Engineer: How does a small protein hold on to a site that mixes an exposed strand, greasy helical side chains and charged loops? The target is a zeta toxin family protein from Fusobacterium, and the binder is a 65-residue minibinder.

Target sequence: MDKYFYIFAGVNGSGKSTLYKTNFLNKDIKNSIRINTDEIVYSFGDWKSNIDQIKAGKIAIQLRNKCFLEEKSFNEETTLTGKTILKIIDKAKDLGYKIHLYYIVKLQKKELKIE

Starting binder: QLKKFRLDFLSKKYKLDREIADRFLSKLKKASGNPAPLKIFVIAPETGKIIFQFDNDSGKMFEFQ

The predicted pose of the binder on its target:
Amino acid sequence: MDKYFYIFAGVNGSGKSTLYKTNFLNKDIKNSIRINTDEIVYSFGDWKSNIDQIKAGKIAIQLRNKCFLEEKSFNEETTLTGKTILKIIDKAKDLGYKIHLYYIVKLQKKELKIE
Amino acid sequence: QLKKFRLDFLSKKYKLDREIADRFLSKLKKASGNPAPLKIFVIAPETGKIIFQFDNDSGKMFEFQ
């Protein structure tokens, strides 16, 4: 059975969380393990707290490692601005994951309004 | 080269955040001696439809309405 790493990519404000939540994507993505630090913070603490953000990051790492050990499909968001997503992609590749990256473009509503 | 051409095409139509996307694709190219088993789907956020697909492992590209 194939195992997938789904990546929602785009700049902040591009709608990557909205796209996931509105179920525009297939059922397999929605059934995969959601690993999102903002959602994790909301489950126990305050998104404005640096301590809670750090704790959520550690939980996300633990969840991802569990997914890798159990060979479960999972999904994450990224802005593509750091090296962490590249390291996760490399590990998923080495473990035989199929990787689907959904890049959400910003449709330039700002430029359309400026015109 | 082909990857750069496709980003230029998308940049004309949808004004992609090209610097970040180019940096990411460049790092993928450097990190892999073999193609990563990666498919990239470019999504129009207002409709949720795929407008472009790149299969990194085969080098194939698909454009959608």
């Amino acid at each position: 059975m194939d195992k997938y790493f789904y990546i929602f990519a785009g700049v902040n404000g591009s709608g990557k969380s909205t796209l996931y939540k509105t179920n525009f994507l297939n059922k397999d993505i929605k059934n995969s393990i959601r690993i999102n630090t903002d959602e994790i913070v909301y489950s126990f603490g305050d998104w404005k707290s640096n301590i809670d953000q750090i704790k959520a990051g550690k939980i996300a790492i633990q969840l991802r490692n569990k997914c890798f050990l159990e060979e479960k499909s999972f999904n994450e968001e990224t802005t593509l601005t750091g090296k962490t997503i590249l390291k996760i992609i490399d590990k998923a590749k080495d473990l035989g994951y199929k990787i689907h990256l959904y890049y959400i473009v910003k449709l330039q509503k700002k430029e359309l309004k400026i015109e | 080269q082909l990857k750069k051409f496709r980003l230029d095409f998308l940049s004309k139509k949808y004004k992609l955040d090209r610097e970040i996307a180019d940096r990411f694709l460049s790092k993928l190219k450097k990190a892999s001696g073999n193609p990563a088993p990666l498919k990239i789907f470019v999504i129009a956020p207002e409709t949720g439809k795929i407008i472009f697909q790149f299969d990194n492992d085969s080098g194939k590209m698909f454009e959608f309405q």

Analyst: It has to satisfy backbone hydrogen bonds and cover nonpolar surface without stranding a charge. Here the binder's first strand pairs with a target strand, and its second helix lies alongside. All structures and binding effects that follow are computed, not measured.

Engineer: What does D17S+S32K do to the starting binder?

Analyst: Predicted affinity is essentially unchanged, so the start remains the running best. Loop residue S17 rests on target Y103, which the aspartate only grazed. In the second helix, K32 trades a hydrogen bond with target K93 for contact with target D90 and a salt bridge to target D94. Exposed salt bridges often gain little over hydration.

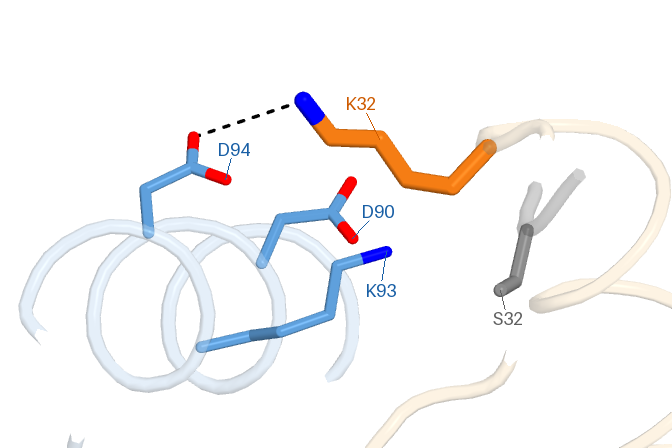
S32K near target D90, K93 and D94, with the old side chain gray, the new one orange and target residues blue, as in all close-ups. These views use one predicted model apiece and draw its polar contacts as dashes; the text goes by what most predictions agree on, which may be fewer bonds.

Engineer: And L25I+I43V+P45A?

Analyst: This mutant is predicted to stabilize the complex and becomes the running best. On the binder's strand, V43 keeps its backbone pairing and its contacts with target L19 and Y102, but loses target I104. Just beyond, A45 replaces proline's packing with a backbone hydrogen bond to target V105. Proline has no amide hydrogen to donate, so removing it may extend the pairing. Position 25 makes no steady target contact, and no substitution can be credited alone.

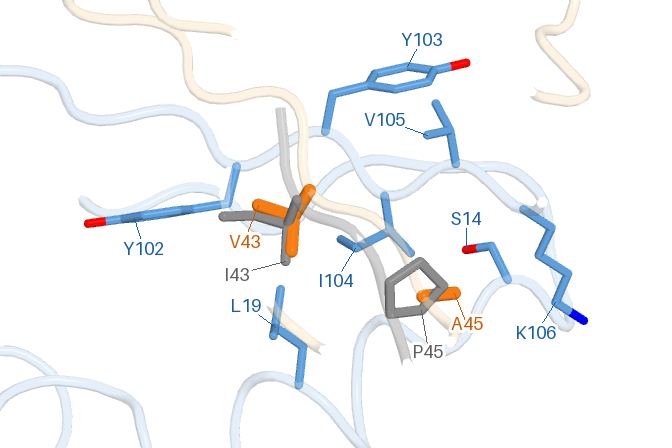
I43V and P45A with target L19 and the stretch from Y102 to K106.

Engineer: What about K12R+K13M+Y14N, at the end of the first helix?

Analyst: Predicted binding stays about level, and the running best stands. R12 only brushes the target, as the lysine did. M13 packs against target Y103 and V105 but lacks the backbone bond to target Q108, while N14 gives up the tyrosine's contacts with target V105, K106 and L107. The new packing may offset those losses.

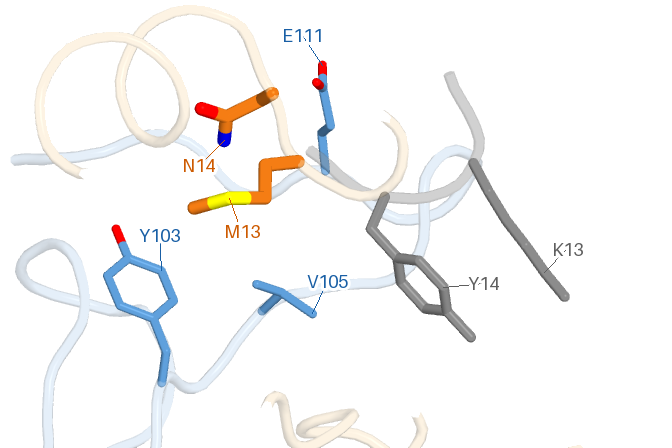
K13M and Y14N near target Y103, V105 and E111, with the old binder overlaid on the new pose.

Engineer: What happens with K39F alone?

Analyst: It is predicted to impair binding. Either residue pairs its backbone with target I99 and L101 and lies against target H100, so the local contacts don't explain the result. Farther away, binder S11 and K13 lose their hydrogen bonds to target Q108.

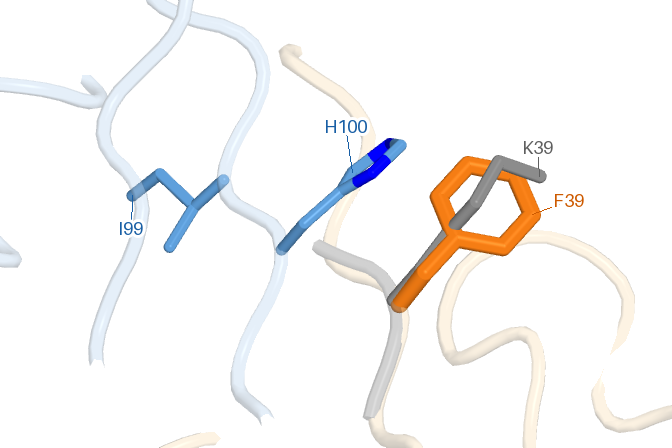
K39F beside target I99 and H100.

Engineer: How does F41H+E46L fare?

Analyst: Predicted affinity is lower. On the strand, H41 keeps the phenylalanine's contacts and adds a hydrogen bond to target H100. In the following loop, E46 lay against target K106 and L107 and hydrogen-bonded to the latter's backbone. Leucine's side chain cannot make that bond and finds no steady contact. That may be the cost, though the histidine could contribute.

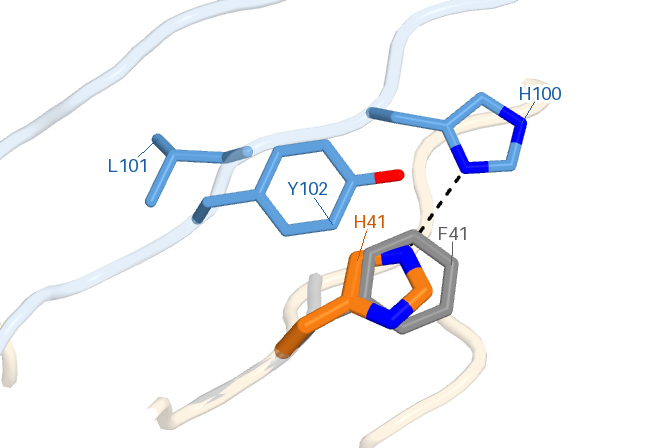
F41H with target H100, L101 and Y102.

Engineer: And A31V+S32M+S58T?

Analyst: Together they are predicted to improve binding, giving a new running best. Positions 31 and 32 of the second helix had no steady target contact in the previous best. Now V31 meets target D90 and hydrogen-bonds through its backbone to target K93, while M32 packs against target K93 and I99. Larger nonpolar groups plausibly fill space there, since even lysine offers a hydrocarbon stem. Loop residue T58 makes no steady target contact.

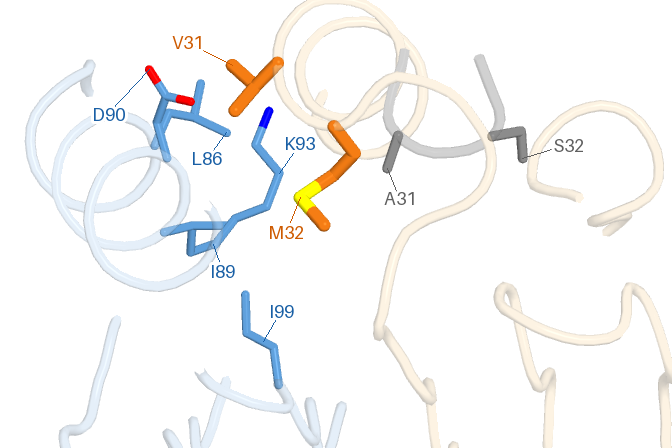
A31V and S32M near target L86, I89, D90, K93 and I99, with the old binder overlaid on the new pose.

Engineer: What comes of L38F+K39Q+E46D?

Analyst: The combination is predicted to destabilize the complex. On the strand, F38 reaches beyond target I99 to target I89 and L101, but binder M32 loses its contact with I99. Q39 keeps the lysine's contacts. D46 retains the charge yet barely reaches target L107 and loses the hydrogen bond, suggesting that length matters there.

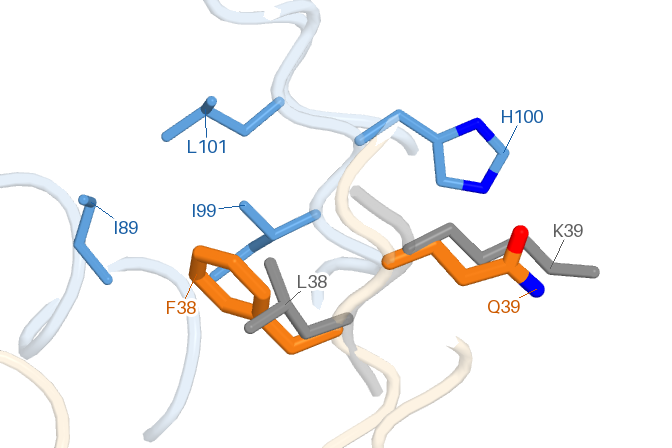
L38F and K39Q with target I89, I99, H100 and L101.

Engineer: Does P37K matter?

Analyst: It makes little difference to predicted affinity and is not kept. Both residues, just ahead of the binder's strand, lie against target K98 and form a backbone bond with target I99. That bond does not need a particular side chain, which may explain the tolerance.

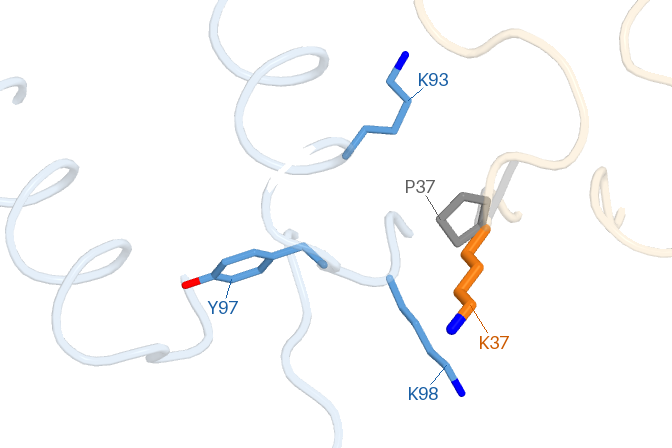
P37K near target K93, Y97 and K98.

Engineer: What about G48I?

Analyst: It is predicted to impair binding severely. The loop glycine only skims target F24, and with isoleucine no reliable binding arrangement emerges, so there are no new contacts to interpret. A branched side chain may not fit, or the loop may need backbone angles that favor glycine.

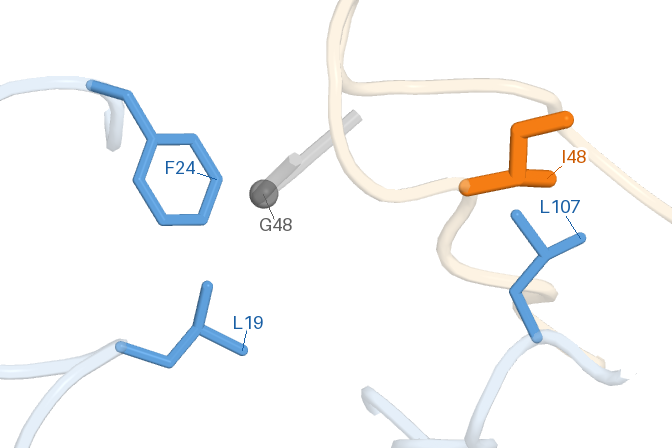
G48I near target L19, F24 and L107, with the mutant overlaid on the earlier design's pose.

Engineer: And K13R+L38Y?

Analyst: The complex is predicted to be about as stable as before, so neither is retained. R13 keeps the backbone bond to target Q108 but loses the packing against target L107. Y38 touches target I99 just as leucine does, so a ring can apparently be accommodated here.

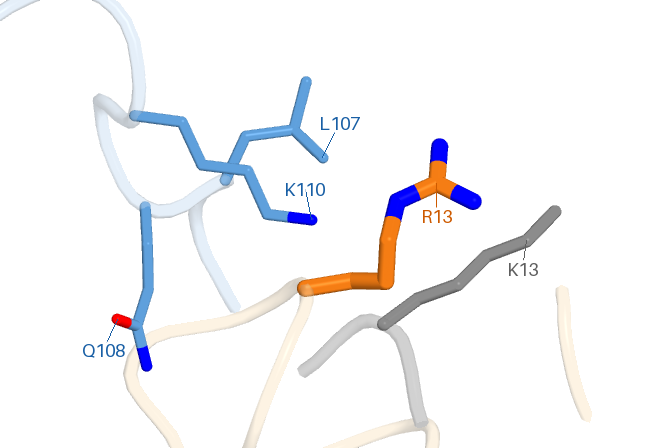
K13R with target L107, Q108 and K110.

Engineer: How about I20K+V42I+F64Y?

Analyst: Predicted affinity hardly moves, leaving the running best in place. Helix position 20 trades a glancing contact with target T79 and L80 for one with target V11. On the strand, I42 adds target Y103 to valine's contact with target V105. Position 64 has no steady target contact either way.

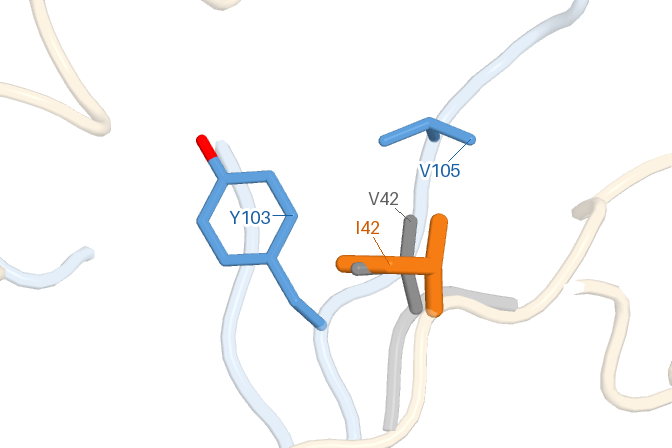
V42I beside target Y103 and V105.

Engineer: What does M32H+P37G+L38F do?

Analyst: Predicted affinity falls. The more polar H32 loses methionine's packing against target K93 and I99, and binder V31 loses its hydrogen bond to K93. G37 keeps the backbone pairing but no longer touches target K98, while F38 adds target L101. The helix end probably loosens, though the three effects cannot be separated.

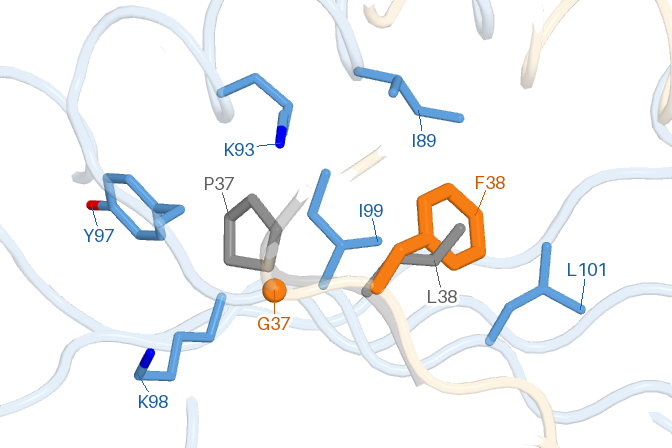
P37G and L38F near target I89, K93, Y97, K98, I99 and L101.

Engineer: And A21Q+K39F+E46T?

Analyst: This mutant is predicted to destabilize the complex. In the second helix, Q21 loses alanine's contact with target Y103, and T46 loses the glutamate's hold on target K106 and L107. F39 keeps the lysine's contacts, but K39F is already unfavorable alone, so the other two need not be responsible.

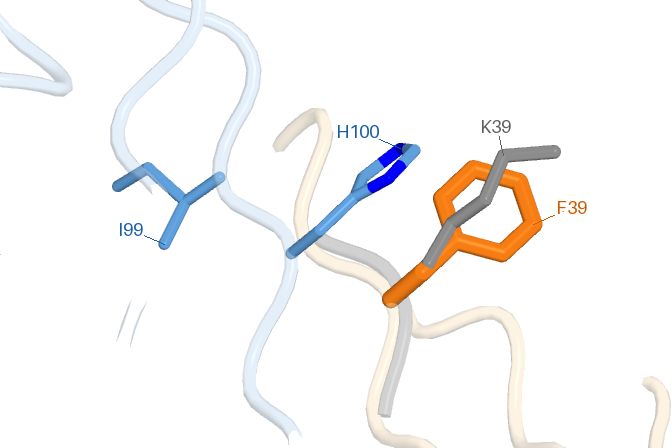
K39F with target I99 and H100.

Engineer: What about V31T?

Analyst: No real change in binding is predicted, and valine stays. Threonine has a similar branched shape and still meets target D90, although the backbone bond to target K93 disappears. Shape may count for more here than that bond.

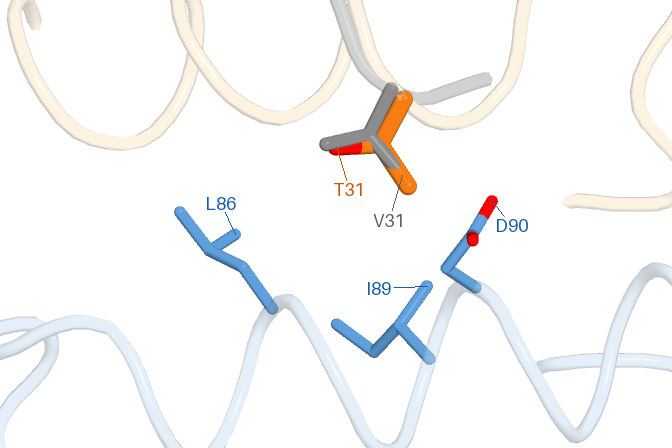
V31T near target L86, I89 and D90.

Engineer: What is the effect of L38K+E46F?

Analyst: Predicted affinity is much lower. K38 trades leucine's packing on target I99 for a backbone bond to it and contact with target K98, placing like charges close together. F46 loses the glutamate's contacts with target K106 and L107. The whole binder shifts, and its K13 and Y14 lose contacts too. Both ends of the strand pairing may be disturbed at once.

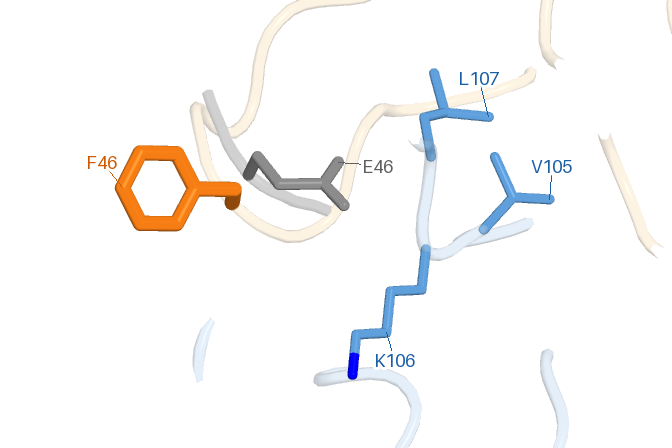
E46F near target V105, K106 and L107.

Engineer: And L28V, in the second helix?

Analyst: This single substitution is predicted to stabilize the complex and joins the running best. Valine touches target I89 as leucine did, while binder F24 moves from target L86 to target I85. The smaller side chain may let the helix settle more closely.

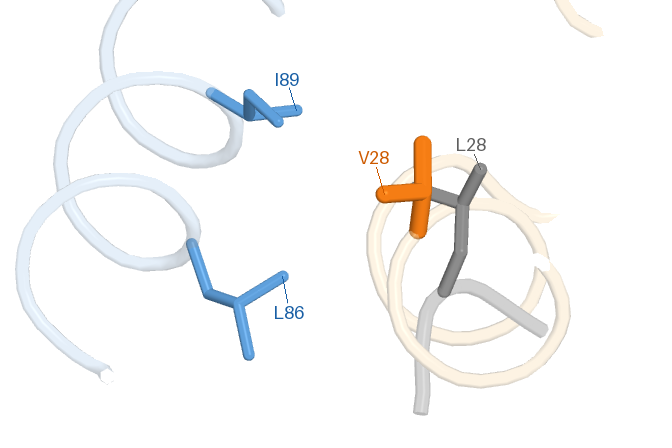
L28V with target L86 and I89.

Engineer: How does L16V+A21M+V43M compare?

Analyst: It is predicted to impair binding. Loop residue V16 keeps target V105 but loses target Y103, which M21 touches as alanine did. M43 adds target L25 to valine's contacts. The extra reach may not repay the shorter side chain at 16, or the loss of a strand-favoring valine at 43.

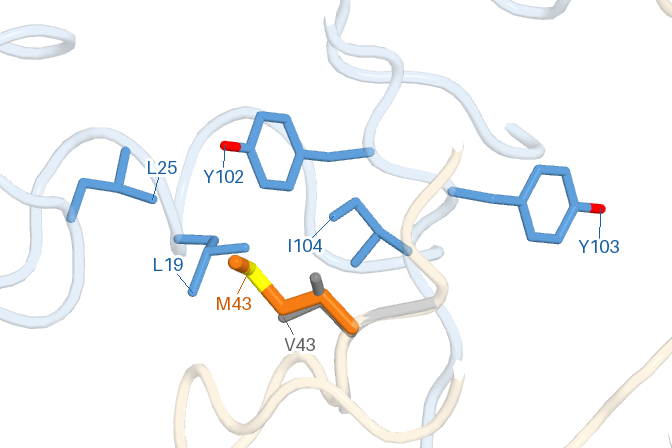
V43M among target L19, L25, Y102, Y103 and I104.

Engineer: What about A36S+V42I?

Analyst: Predicted affinity is higher, and this becomes the running best. Loop position 36 has no steady target contact before or after, and I42 touches target V105 as valine did. The contacts do not explain the gain, and V42I also appears in an earlier neutral mutant, so its share is uncertain.

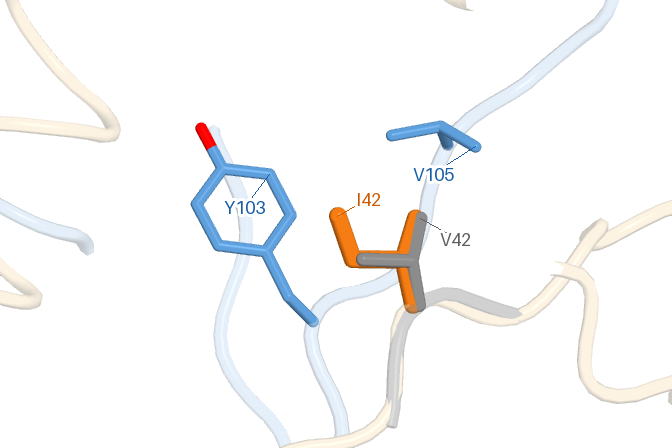
V42I next to target Y103 and V105.

Engineer: And L16P?

Analyst: Proline is predicted to destabilize the complex. It gives up leucine's packing against target Y103 and V105 and touches target L107 instead. The binder shifts, and its S11 and K13 lose their hydrogen bonds to target Q108. The rigid ring probably redirects the loop.

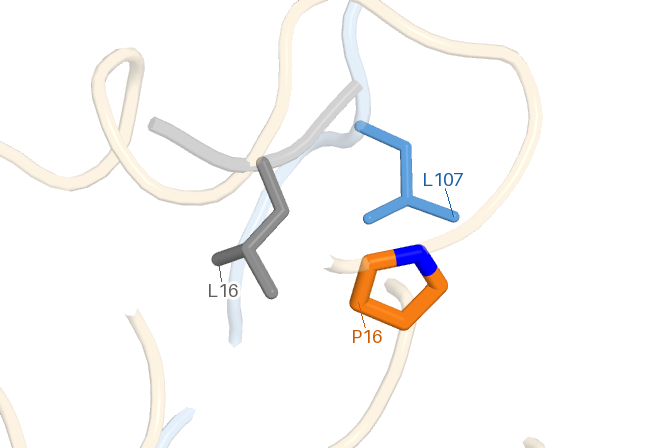
L16P near target L107, with the old binder overlaid on the new pose.

Engineer: Which design is best overall?

Analyst: The one carrying L25I+L28V+A31V+S32M+A36S+V42I+I43V+P45A+S58T. Its predicted affinity is far higher than the start's, and its interface is modelled with confidence.

Final binder: QLKKFRLDFLSKKYKLDREIADRFISKVKKVMGNPSPLKIFIVAAETGKIIFQFDNDTGKMFEFQ

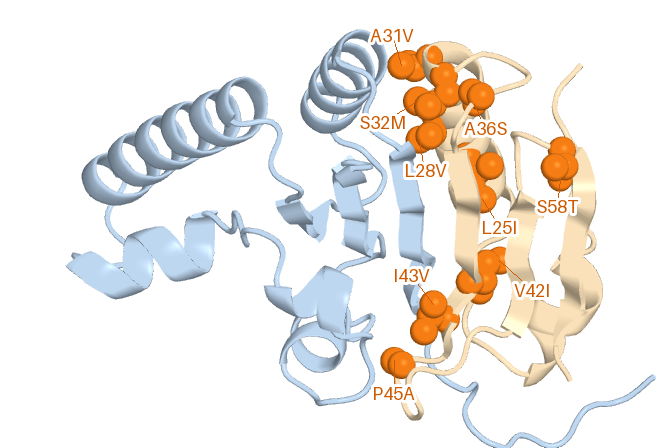
The final complex, with the target pale blue, the binder pale orange and side chains that differ from the start as orange spheres.

Engineer: So what does this target want from a binder?

Analyst: The predictions favor a strand whose backbone pairs with target I99, L101, Y103 and V105, running from binder position 37 to an alanine at 45. Along it they favor lysine over phenylalanine at 39, an aromatic ring at 41 against target H100 and Y102, and branched nonpolar residues at 40, 42 and 43.

Beside the strand, they favor nonpolar helix residues covering target L80, I85, L86, I89 and I99: binder F24, a compact V28, a branched residue at 31 and M32. At the far end, binder L16 covers target Y103 and V105, and E46 reaches the backbone of target L107. Every mutant replacing that glutamate has lower predicted affinity, although none changes it alone.

The predictions argue against isoleucine in place of G48, proline at 16 and, less directly, lysine at 38. Added contacts alone do not guarantee better predicted binding.